# Side-chain swaps in a nanobody against a CbbQ/NirQ/NorQ/GpvN family protein

The starting design is a 119-residue nanobody (VHH) that sits against a bacterial CbbQ/NirQ/NorQ/GpvN family protein, mainly by way of its CDR3 loop. All structures and binding outcomes described here are computed, with no measured affinities behind them.

Target sequence: MTKEFATAFAQRWVESWNAHDLEKTLSFYSEDFIIETPMALLLYPQSGGTVVGKSEVSKYWAIGLKKNPHLRFELLDVLVGVNSLGIHLFNASSNKKSIELMCFNSDMKVHKSIAIYAE

Starting nanobody: EVQLVESGGGLVQAGGSLRLFCAASGFTLSDSTNAWLRQAPGKRREWVALIKSSGSTYYAKSVKDRFTISRDNAKNTVSLQMNSLKPEDTAIYFCAKFELVLFHVKTSWGQGTQVTVSS

A model of the two together, with the target as the first chain:
């Protein structure tokens, strides 16, 4: 994928999170997508840290947004793979950095993501 | 400085029992979410059991009803009682601490203790 596509995607993705618009955020993802994240161990422990499908991820993300109603991300950088990208983020509410790794399917929807948190 | 030190690992015959301990220094375990994870040879690290600050416990399906996580606040330790052990339970077992800070997760790991289950 091109740097231009990846940058535009990352900007729209950050904007959807900053609007706290869960429905718009989920629209970037496939119905069967999987997210691997230590956050789900804490907020959705029945998942074991891996949440499968839009329905379960919607429930998990709703819990996270409720616990941080002032969530605001800033885009630091975008790294580009063949059918993947990495979004380097600053979380203004926690003053911490994180990385979101994303894998795209043939329909250009995210079908797998991995969240990685700074200390 | 936060430290987690596992102990109690060893060699045990299938069907046997073993109790692992995780001792914490530099923080109070009852104020955090604590977990046991394990890594078998050639496999990814997998979640085993979790205890929240509230005392609520959660288990992976593969160990439910055989393993019990508990916390001893007076000794500042978390333990894992492992019953009806199988060769498939052979792994390095890691103690972990998870902290949620405004949509961010900080994780601290111990160095691990080896459990070997012979047939």
């Amino acid at each position: 994928m091109t740097k231009e596509f990846a940058t535009a995607f990352a900007q729209r993705w950050v904007e959807s999170w900053n609007a706290h618009d869960l429905e718009k955020t989920l629209s970037f993802y496939s119905e069967d997508f999987i997210i691997e994240t230590p956050m789900a161990l804490l907020l959705y422990p029945q998942s074991g840290g891996t949440v499968v499908g839009k329905s379960e991820v919607s429930k998990y993300w709703a819990i996270g947004l409720k616990k941080n109603p002032h969530l605001r991300f800033e885009l630091l950088d975008v790294l580009v793979g063949v059918n993947s990208l990495g979004i380097h983020l600053f979380n203004a509410s926690s003053n911490k950095k994180s990385i979101e790794l994303m894998c795209f399917n043939s329909d250009m929807k995210v079908h797998k993501s991995i969240a990685i948190y700074a200390e | 400085e936060v430290q987690l030190v596992e102990s109690g690992g060893g060699l045990v015959q299938a069907g046997g029992s073993l109790r692992l301990f995780c001792a914490a220094s530099g923080f109070t375990l009852s104020d955090s979410t604590n977990a046991w994870l394990r890594q078998a040879p050639g496999k990814r690290r997998e979640w085993v059991a979790l205890i929240k600050s509230s005392g609520s416990t959660y288990y992976a399906k593969s160990v439910k009803d055989r393993f019990t996580i508990s916390r001893d606040n007076a000794k500042n330790t978390v333990s894992l009682q492992m019953n009806s052990l199988k060769p498939e339970d052979t792994a390095i077992y890691f103690c972990a601490k998870f902290e949620l800070v405004l949509f961010h997760v900080k994780t601290s790991w111990g160095q691990g203790t080896q459990v070997t289950v012979s047939s």

Numbering is sequential along each chain and follows no antibody scheme. A helical stretch of the target presents Pro38, Met39, Leu41, Leu42 and Pro45, a nonpolar patch covered by the binder's Thr33 (CDR1), Trp47 (framework), Leu50 and Tyr58 (CDR2), and Phe98, Leu100 and Val105 (CDR3). Binder residues 102 to 104 reach toward the target's Asn68, Asn91 and Tyr117, while framework Arg44 forms a salt bridge with target Glu36.

Each variant is made from, and compared with, the best design so far, called the reference.

## F103G

Binder Phe103 rests its ring against target Trp17, Met39, Gly64, Asn68, Leu71 and Phe73. Given F103G, the model expects improved binding, and the variant becomes the reference.

The ring's contacts disappear, as does one between binder Leu100 and target Leu43, and the glycine backbone hydrogen-bonds to target Asn91. The ring may have crowded this site, or glycine's flexibility may let the loop settle more comfortably.

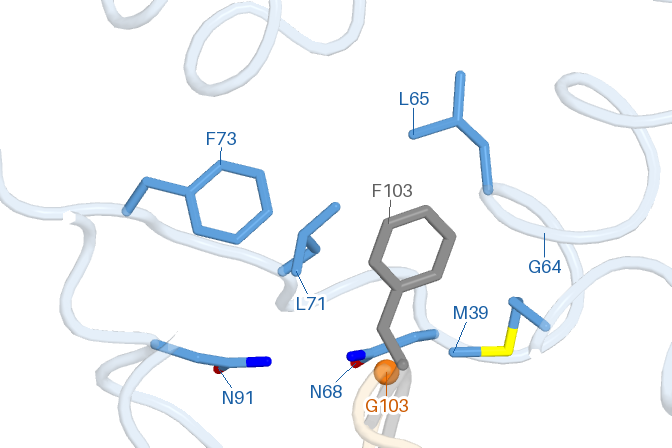
F103G near target Met39, Asn68, Leu71 and Asn91, with the old side chain in gray, the new residue in orange and target residues in blue. In every panel, a dashed line is a polar contact in that particular model; the description keeps to bonds found in a majority of the models.

## L100E

Binder Leu100 now touches target Met39 and Leu42. The predicted effect of L100E is favorable, and the swap is carried forward with F103G.

Glutamate keeps both contacts and adds a salt bridge to target Lys67 and a hydrogen bond to target Asn68. It probably suits this boundary because its methylene groups cover the nonpolar patch while its carboxylate reaches polar partners. In this reference, the backbone of binder Gly103 bonds to target Asn68.

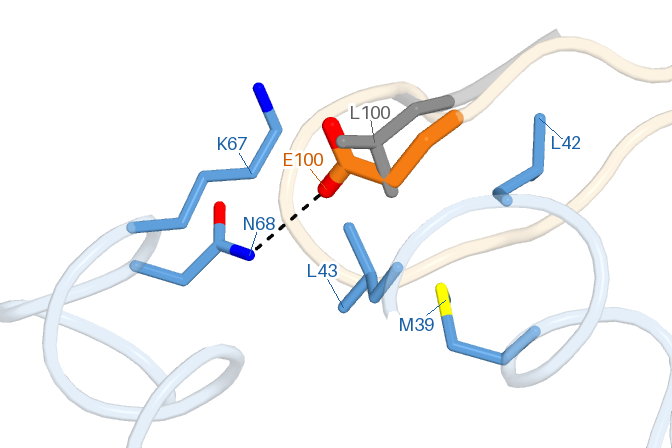
L100E beside target Met39, Leu42, Lys67 and Asn68.

## H104Y

Binder His104 lies against target Lys96, Tyr117 and Ala118 and hydrogen-bonds to the Ala118 backbone. H104Y makes for a worse predicted binder and is set aside.

Tyrosine retains these interactions and also touches target Ser94, while binder Gly103 gains a backbone bond to target Asn91. The contacts do not explain the decline, though the larger ring may fit less easily.

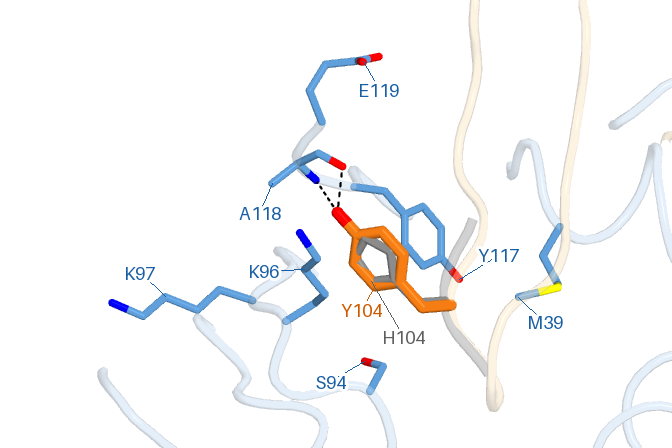
H104Y among target Ser94, Lys96, Tyr117 and Ala118.

## E100L + G103Y

This variant returns binder Glu100, the partner of target Lys67 and Asn68, to leucine, and puts tyrosine in place of binder Gly103, whose backbone also bonds to Asn68. Computed affinity stands far below that of the reference.

Leucine touches only target Met39. Tyrosine occupies much of the former phenylalanine site and makes a backbone bond to target Asn91. The lost salt bridge and the restored bulk may both matter, but their shares cannot be separated.

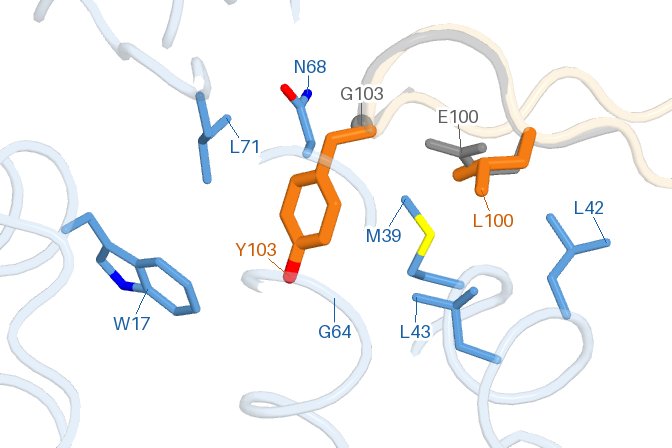
E100L + G103Y with target Trp17, Met39, Leu42, Asn68 and Leu71.

## E100V

Here a short, branched side chain replaces binder Glu100, which spans target Met39, Leu42, Lys67 and Asn68. The modelled effect on binding is strongly negative.

Valine keeps only the Met39 and Leu42 contacts. Backbone bonds also shift: binder Leu102 gains them to target Asn68 and Ser93, and binder Gly103 loses its own. Nonpolar contact apparently cannot make up for the carboxylate's interactions.

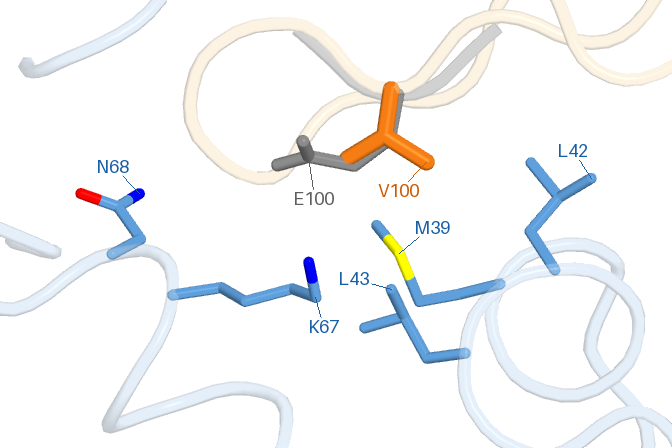
E100V beside target Met39, Leu42, Lys67 and Asn68.

## G103R

Binder Gly103 meets target Asn68 through its backbone alone, and G103R gives it a long, positively charged side chain. The variant's predicted affinity decreases sharply.

Arginine lies against target Gly64, Asn68 and Leu71, but the backbone bond is gone. Crowding is again a plausible cause, perhaps compounded by placing a charge in a partly nonpolar site.

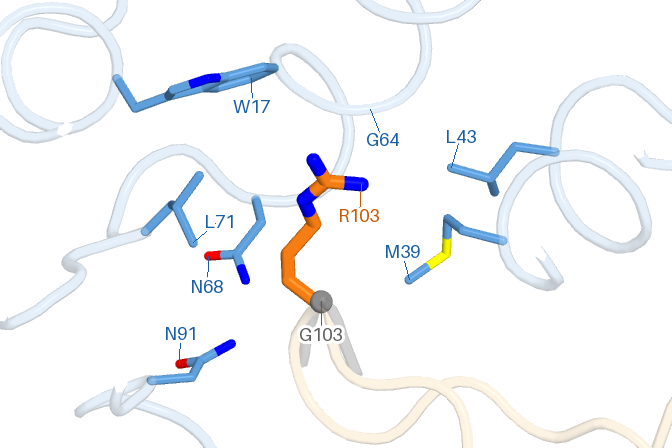
G103R near target Gly64, Asn68 and Leu71.

## E100W

Tryptophan offers a broad aromatic surface where binder Glu100 pairs with target Lys67 and bonds to target Asn68. Given E100W, the model expects diminished binding.

The indole touches target Met39, Leu42, Leu43, Lys67 and Asn68 but makes neither polar interaction. Its wider coverage may explain why it costs less than valine, while still falling short of glutamate.

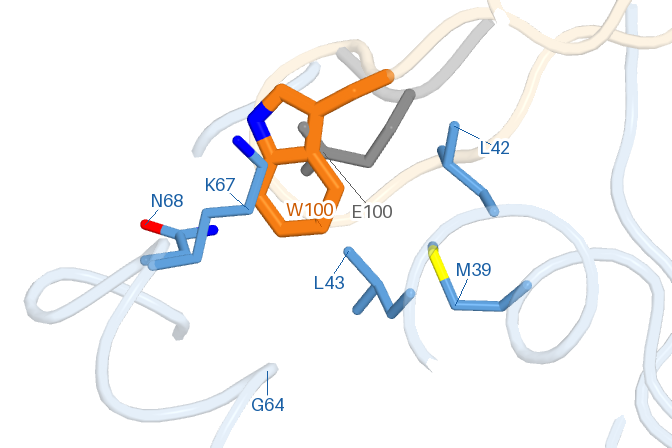
E100W against target Met39, Leu42, Leu43, Lys67 and Asn68.

## H104S

This swap exchanges the ring of binder His104, set against target Lys96, Tyr117 and Ala118, for a small hydroxyl-bearing side chain. Its computed effect on binding is unfavorable.

Serine hydrogen-bonds to target Asn91 and Ser94 and still touches Lys96 and Tyr117, but it loses Ala118 altogether. The new bonds seem to be worth less than the ring's fit and its bond to the target backbone.

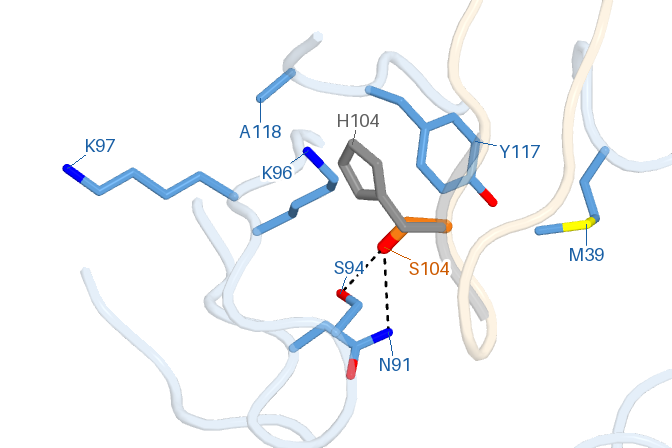
H104S among target Asn91, Ser94, Lys96, Tyr117 and Ala118.

## F98Y + V105I

Binder Phe98 covers target Pro38, Leu41 and Leu42, and binder Val105 sits among target Pro38, Met39, Leu42 and Tyr117. Enlarging both a little, with F98Y + V105I, makes for a worse binder in the model.

Tyrosine retains only Leu41, isoleucine keeps valine's partners, and binder Arg44 loses its salt bridge to target Glu36. The patch may have little room for extra atoms, although this pair does not show which swap is responsible.

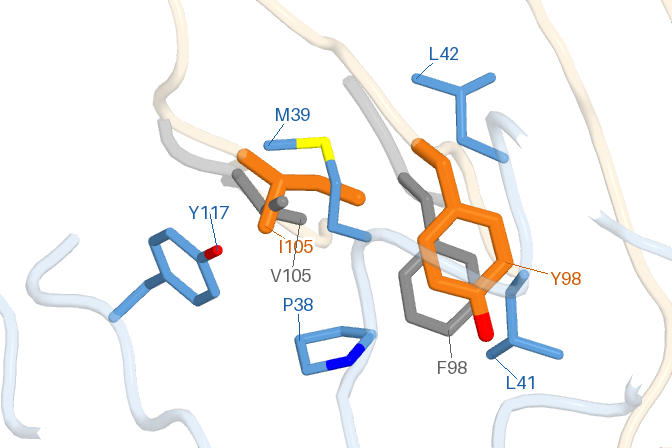
F98Y + V105I over target Pro38, Met39, Leu41, Leu42 and Tyr117.

## L102G + H104S

Binder Leu102 touches target Ser93 and Ser94 and bonds through its backbone to target Asn91. It becomes glycine, while binder His104, the partner of target Ala118, becomes serine. Predicted affinity stands below that of the reference.

Glycine gives up the side-chain contacts but makes backbone bonds to Asn91 and Ser93, and serine behaves as it does alone. Since H104S by itself brings a similar decline, no clear cost can be assigned to L102G.

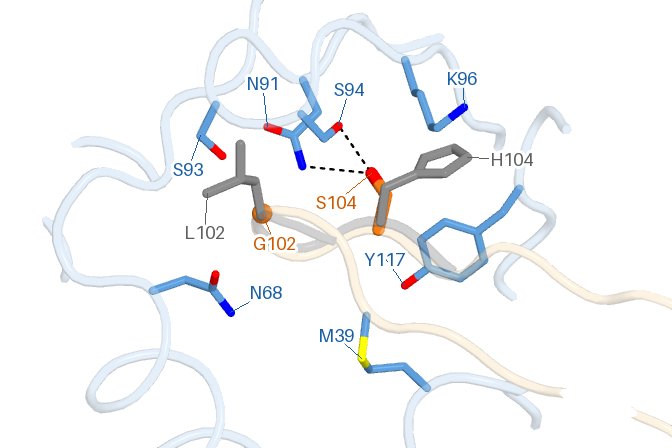
L102G + H104S near target Asn91, Ser93, Ser94, Lys96 and Tyr117.

## T33L + E100N

In CDR1, leucine replaces Thr33, which touches target Leu42. In CDR3, asparagine replaces Glu100, which pairs with target Lys67. The expected effect on binding is strongly negative.

The model cannot place this variant reliably, so no new contacts can be described. Losing glutamate's charge and reach would fit the other results at position 100, but the bulkier residue at 33 may contribute.

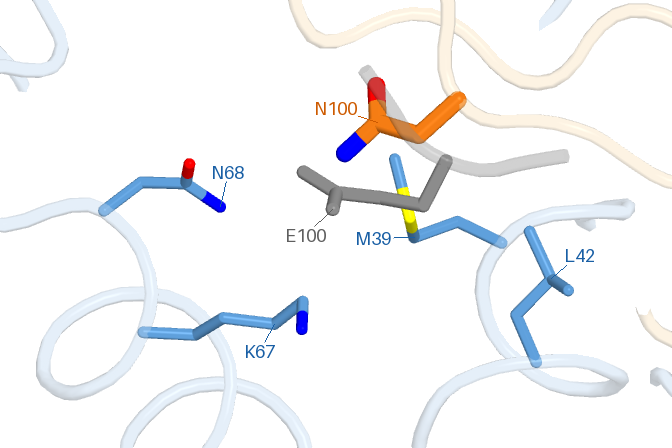
E100N, with the variant laid onto the earlier design's pose, beside target Met39, Leu42, Lys67 and Asn68.

## V105Y

Binder Val105 is a compact residue lodged among target Pro38, Met39, Leu42 and Tyr117. With V105Y, computed affinity decreases greatly.

Tyrosine keeps the same neighbours, but contacts change elsewhere. Binder Arg44 loses target Glu36 and binder Phe98 loses target Pro38, while binder Trp47 gains a bond to the target's Gly48 backbone and binder His104 reaches target Ser94. Such scattered changes suggest that the ring shifts the whole nanobody.

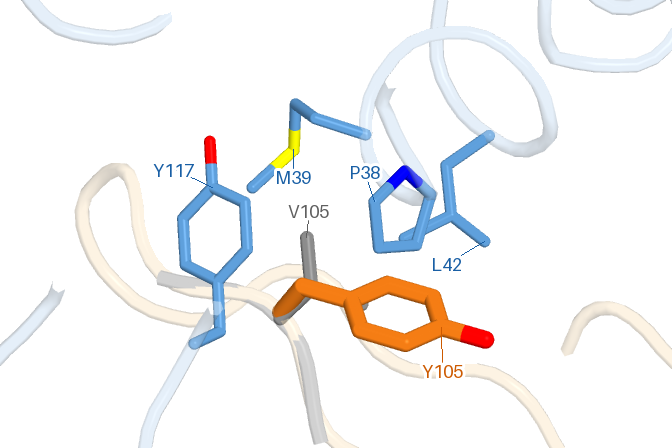
V105Y among target Pro38, Met39, Leu42 and Tyr117.

## K52R

Lys52, in the binder's CDR2, only grazes target Leu42. Given K52R, the model expects essentially unaltered binding, and the reference stays as it is.

Arginine preserves the charge and adds a hydrogen bond to the Leu42 backbone. That bond may do little more than repay the cost of displacing water and ordering a flexible side chain.

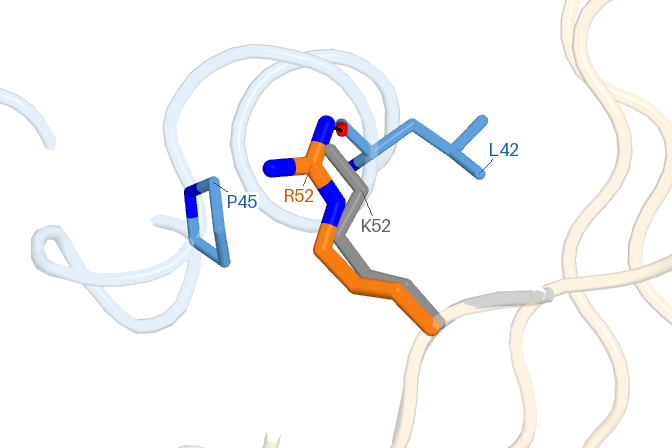
K52R beside target Leu42 and Pro45.

## H104G

H104G removes the binder side chain that contacts target Lys96, Tyr117 and Ala118. Its predicted effect on binding is highly unfavorable.

No dependable bound arrangement emerges. The loss exceeds that with serine or tyrosine, which suggests that a side chain here helps to anchor CDR3, in contrast to neighbouring position 103.

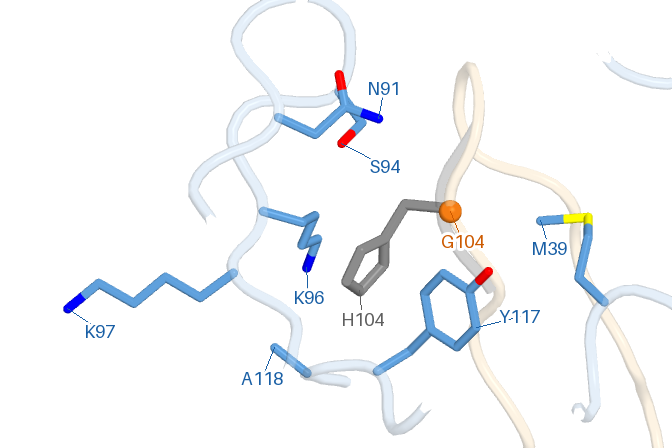
H104G with target Lys96, Tyr117 and Ala118.

## G103N

Asparagine adds a modest, neutral side chain to binder Gly103, whose backbone bonds to target Asn68. G103N makes for a worse predicted binder.

The new residue keeps that bond, adds a backbone bond to target Asn91, and touches target Asn68 and Leu71. These gains do not account for the result. As with the larger residues, the likelier reading is that the loop benefits from glycine's small size or backbone freedom.

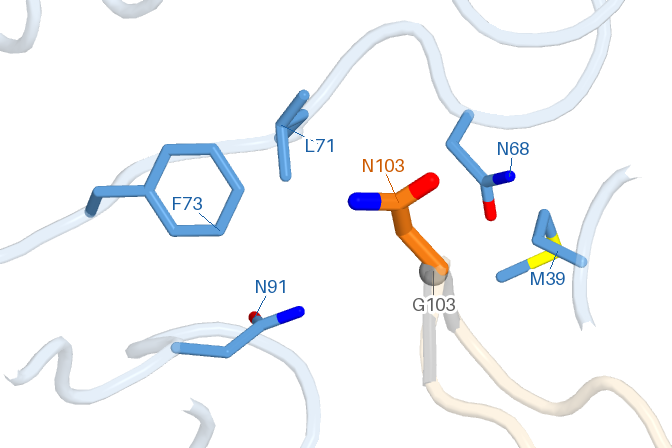
G103N near target Asn68, Leu71 and Asn91.

## K52R + T107S

Two conservative swaps alter marginal contacts: binder Lys52 brushes target Leu42, and Thr107, in CDR3, just reaches target Pro38. Modelled affinity after K52R + T107S stands above that of the reference, and both swaps are carried forward.

Arginine again bonds to the Leu42 backbone, while serine has no persistent contact with the target. Because K52R alone changes little, the gain appears to need T107S, either by itself or together with arginine. The contacts do not reveal why.

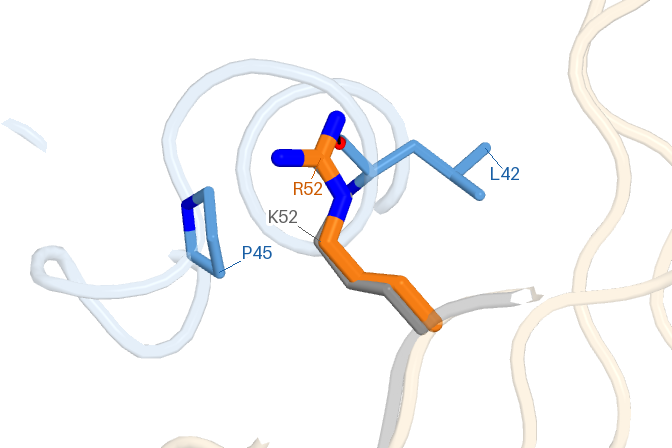
The K52R swap of this pair, with target Leu42 and Pro45.

## V105I

V105I adds one carbon to binder Val105, which contacts target Pro38, Met39, Leu42 and Tyr117. The computed effect on binding is negative.

Isoleucine touches the same residues, so no lost partner explains the decline. Together with the larger penalty for tyrosine, the result suggests a space that valine already fills.

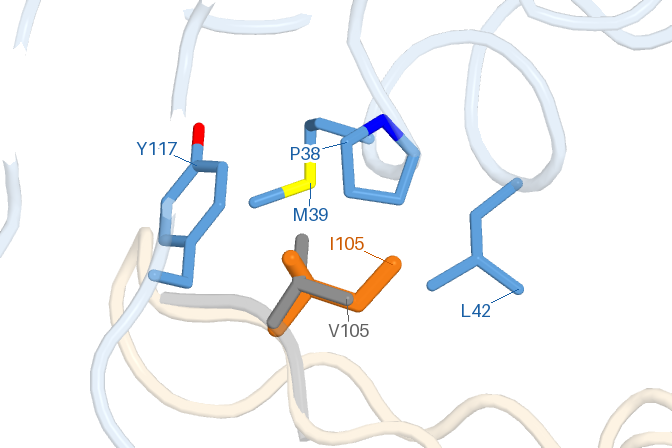
V105I among target Pro38, Met39, Leu42 and Tyr117.

## H104E

This swap puts a negative charge where binder His104 lies along target Lys96 and Tyr117 and bonds to the target's Ala118 backbone. The H104E variant's predicted affinity decreases steeply.

Its placement on the target is too uncertain to assign contacts. Glutamate has no ring and normally cannot donate a side-chain hydrogen bond, and the nearby lysine apparently does not compensate.

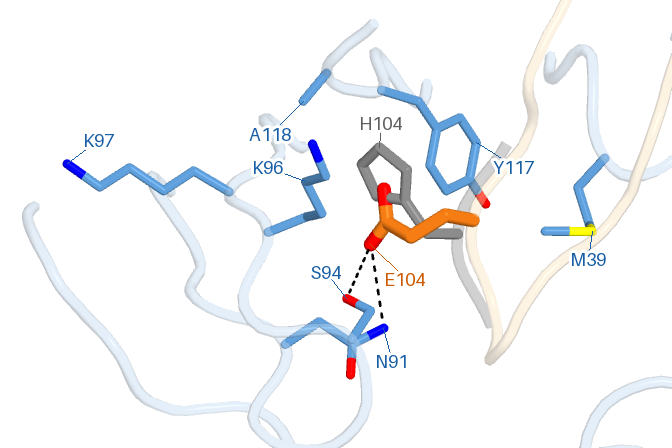
H104E with target Lys96, Lys97, Tyr117 and Ala118.

## K52R + L100E + F103G + T107S

The best design overall combines these four swaps. It is predicted to bind far better than the starting nanobody, and its interface is modelled with confidence.

Final nanobody: EVQLVESGGGLVQAGGSLRLFCAASGFTLSDSTNAWLRQAPGKRREWVALIRSSGSTYYAKSVKDRFTISRDNAKNTVSLQMNSLKPEDTAIYFCAKFEEVLGHVKSSWGQGTQVTVSS

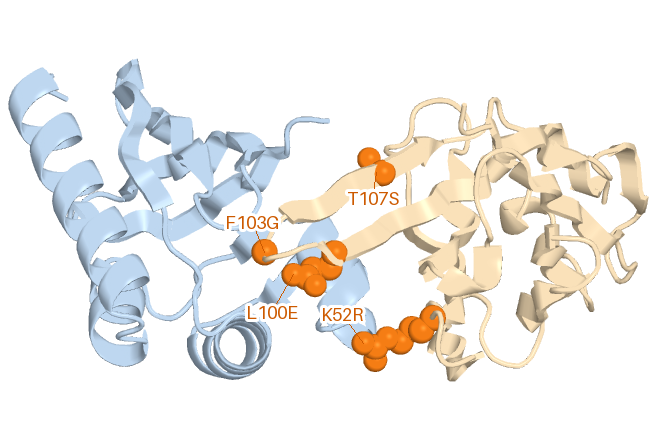
The whole final complex, with the target in pale blue, the binder in pale orange and the side chains that differ from the start as orange spheres.

## What the target asks of a binder

The predictions favor close-fitting, largely nonpolar coverage of the target's Pro38 to Pro45 stretch, supplied by binder Thr33, Trp47, Leu50, Tyr58, Phe98 and Val105. Of these, only position 105 is varied alone, and there valine is preferred to the larger isoleucine and tyrosine. Binder Arg44 keeps its salt bridge to target Glu36, though its value is not tested directly.

In CDR3, the predictions favor glutamate at 100 to reach target Lys67 and Asn68, glycine at 103, and histidine at 104 to lie against target Lys96 and Tyr117 and bond to the Ala118 backbone. The backbone of binder residues 102 and 103 supplies bonds to target Asn91 and Asn68. Binder Arg52 and Ser107 are supported as a pair.

The changes to avoid are an uncharged residue at 100, a side chain at 103, replacement of the histidine at 104 (especially by glycine or glutamate) and added bulk at 105. Extra contacts alone are a poor guide here, since several variants touch more of the target and are still predicted to bind less well.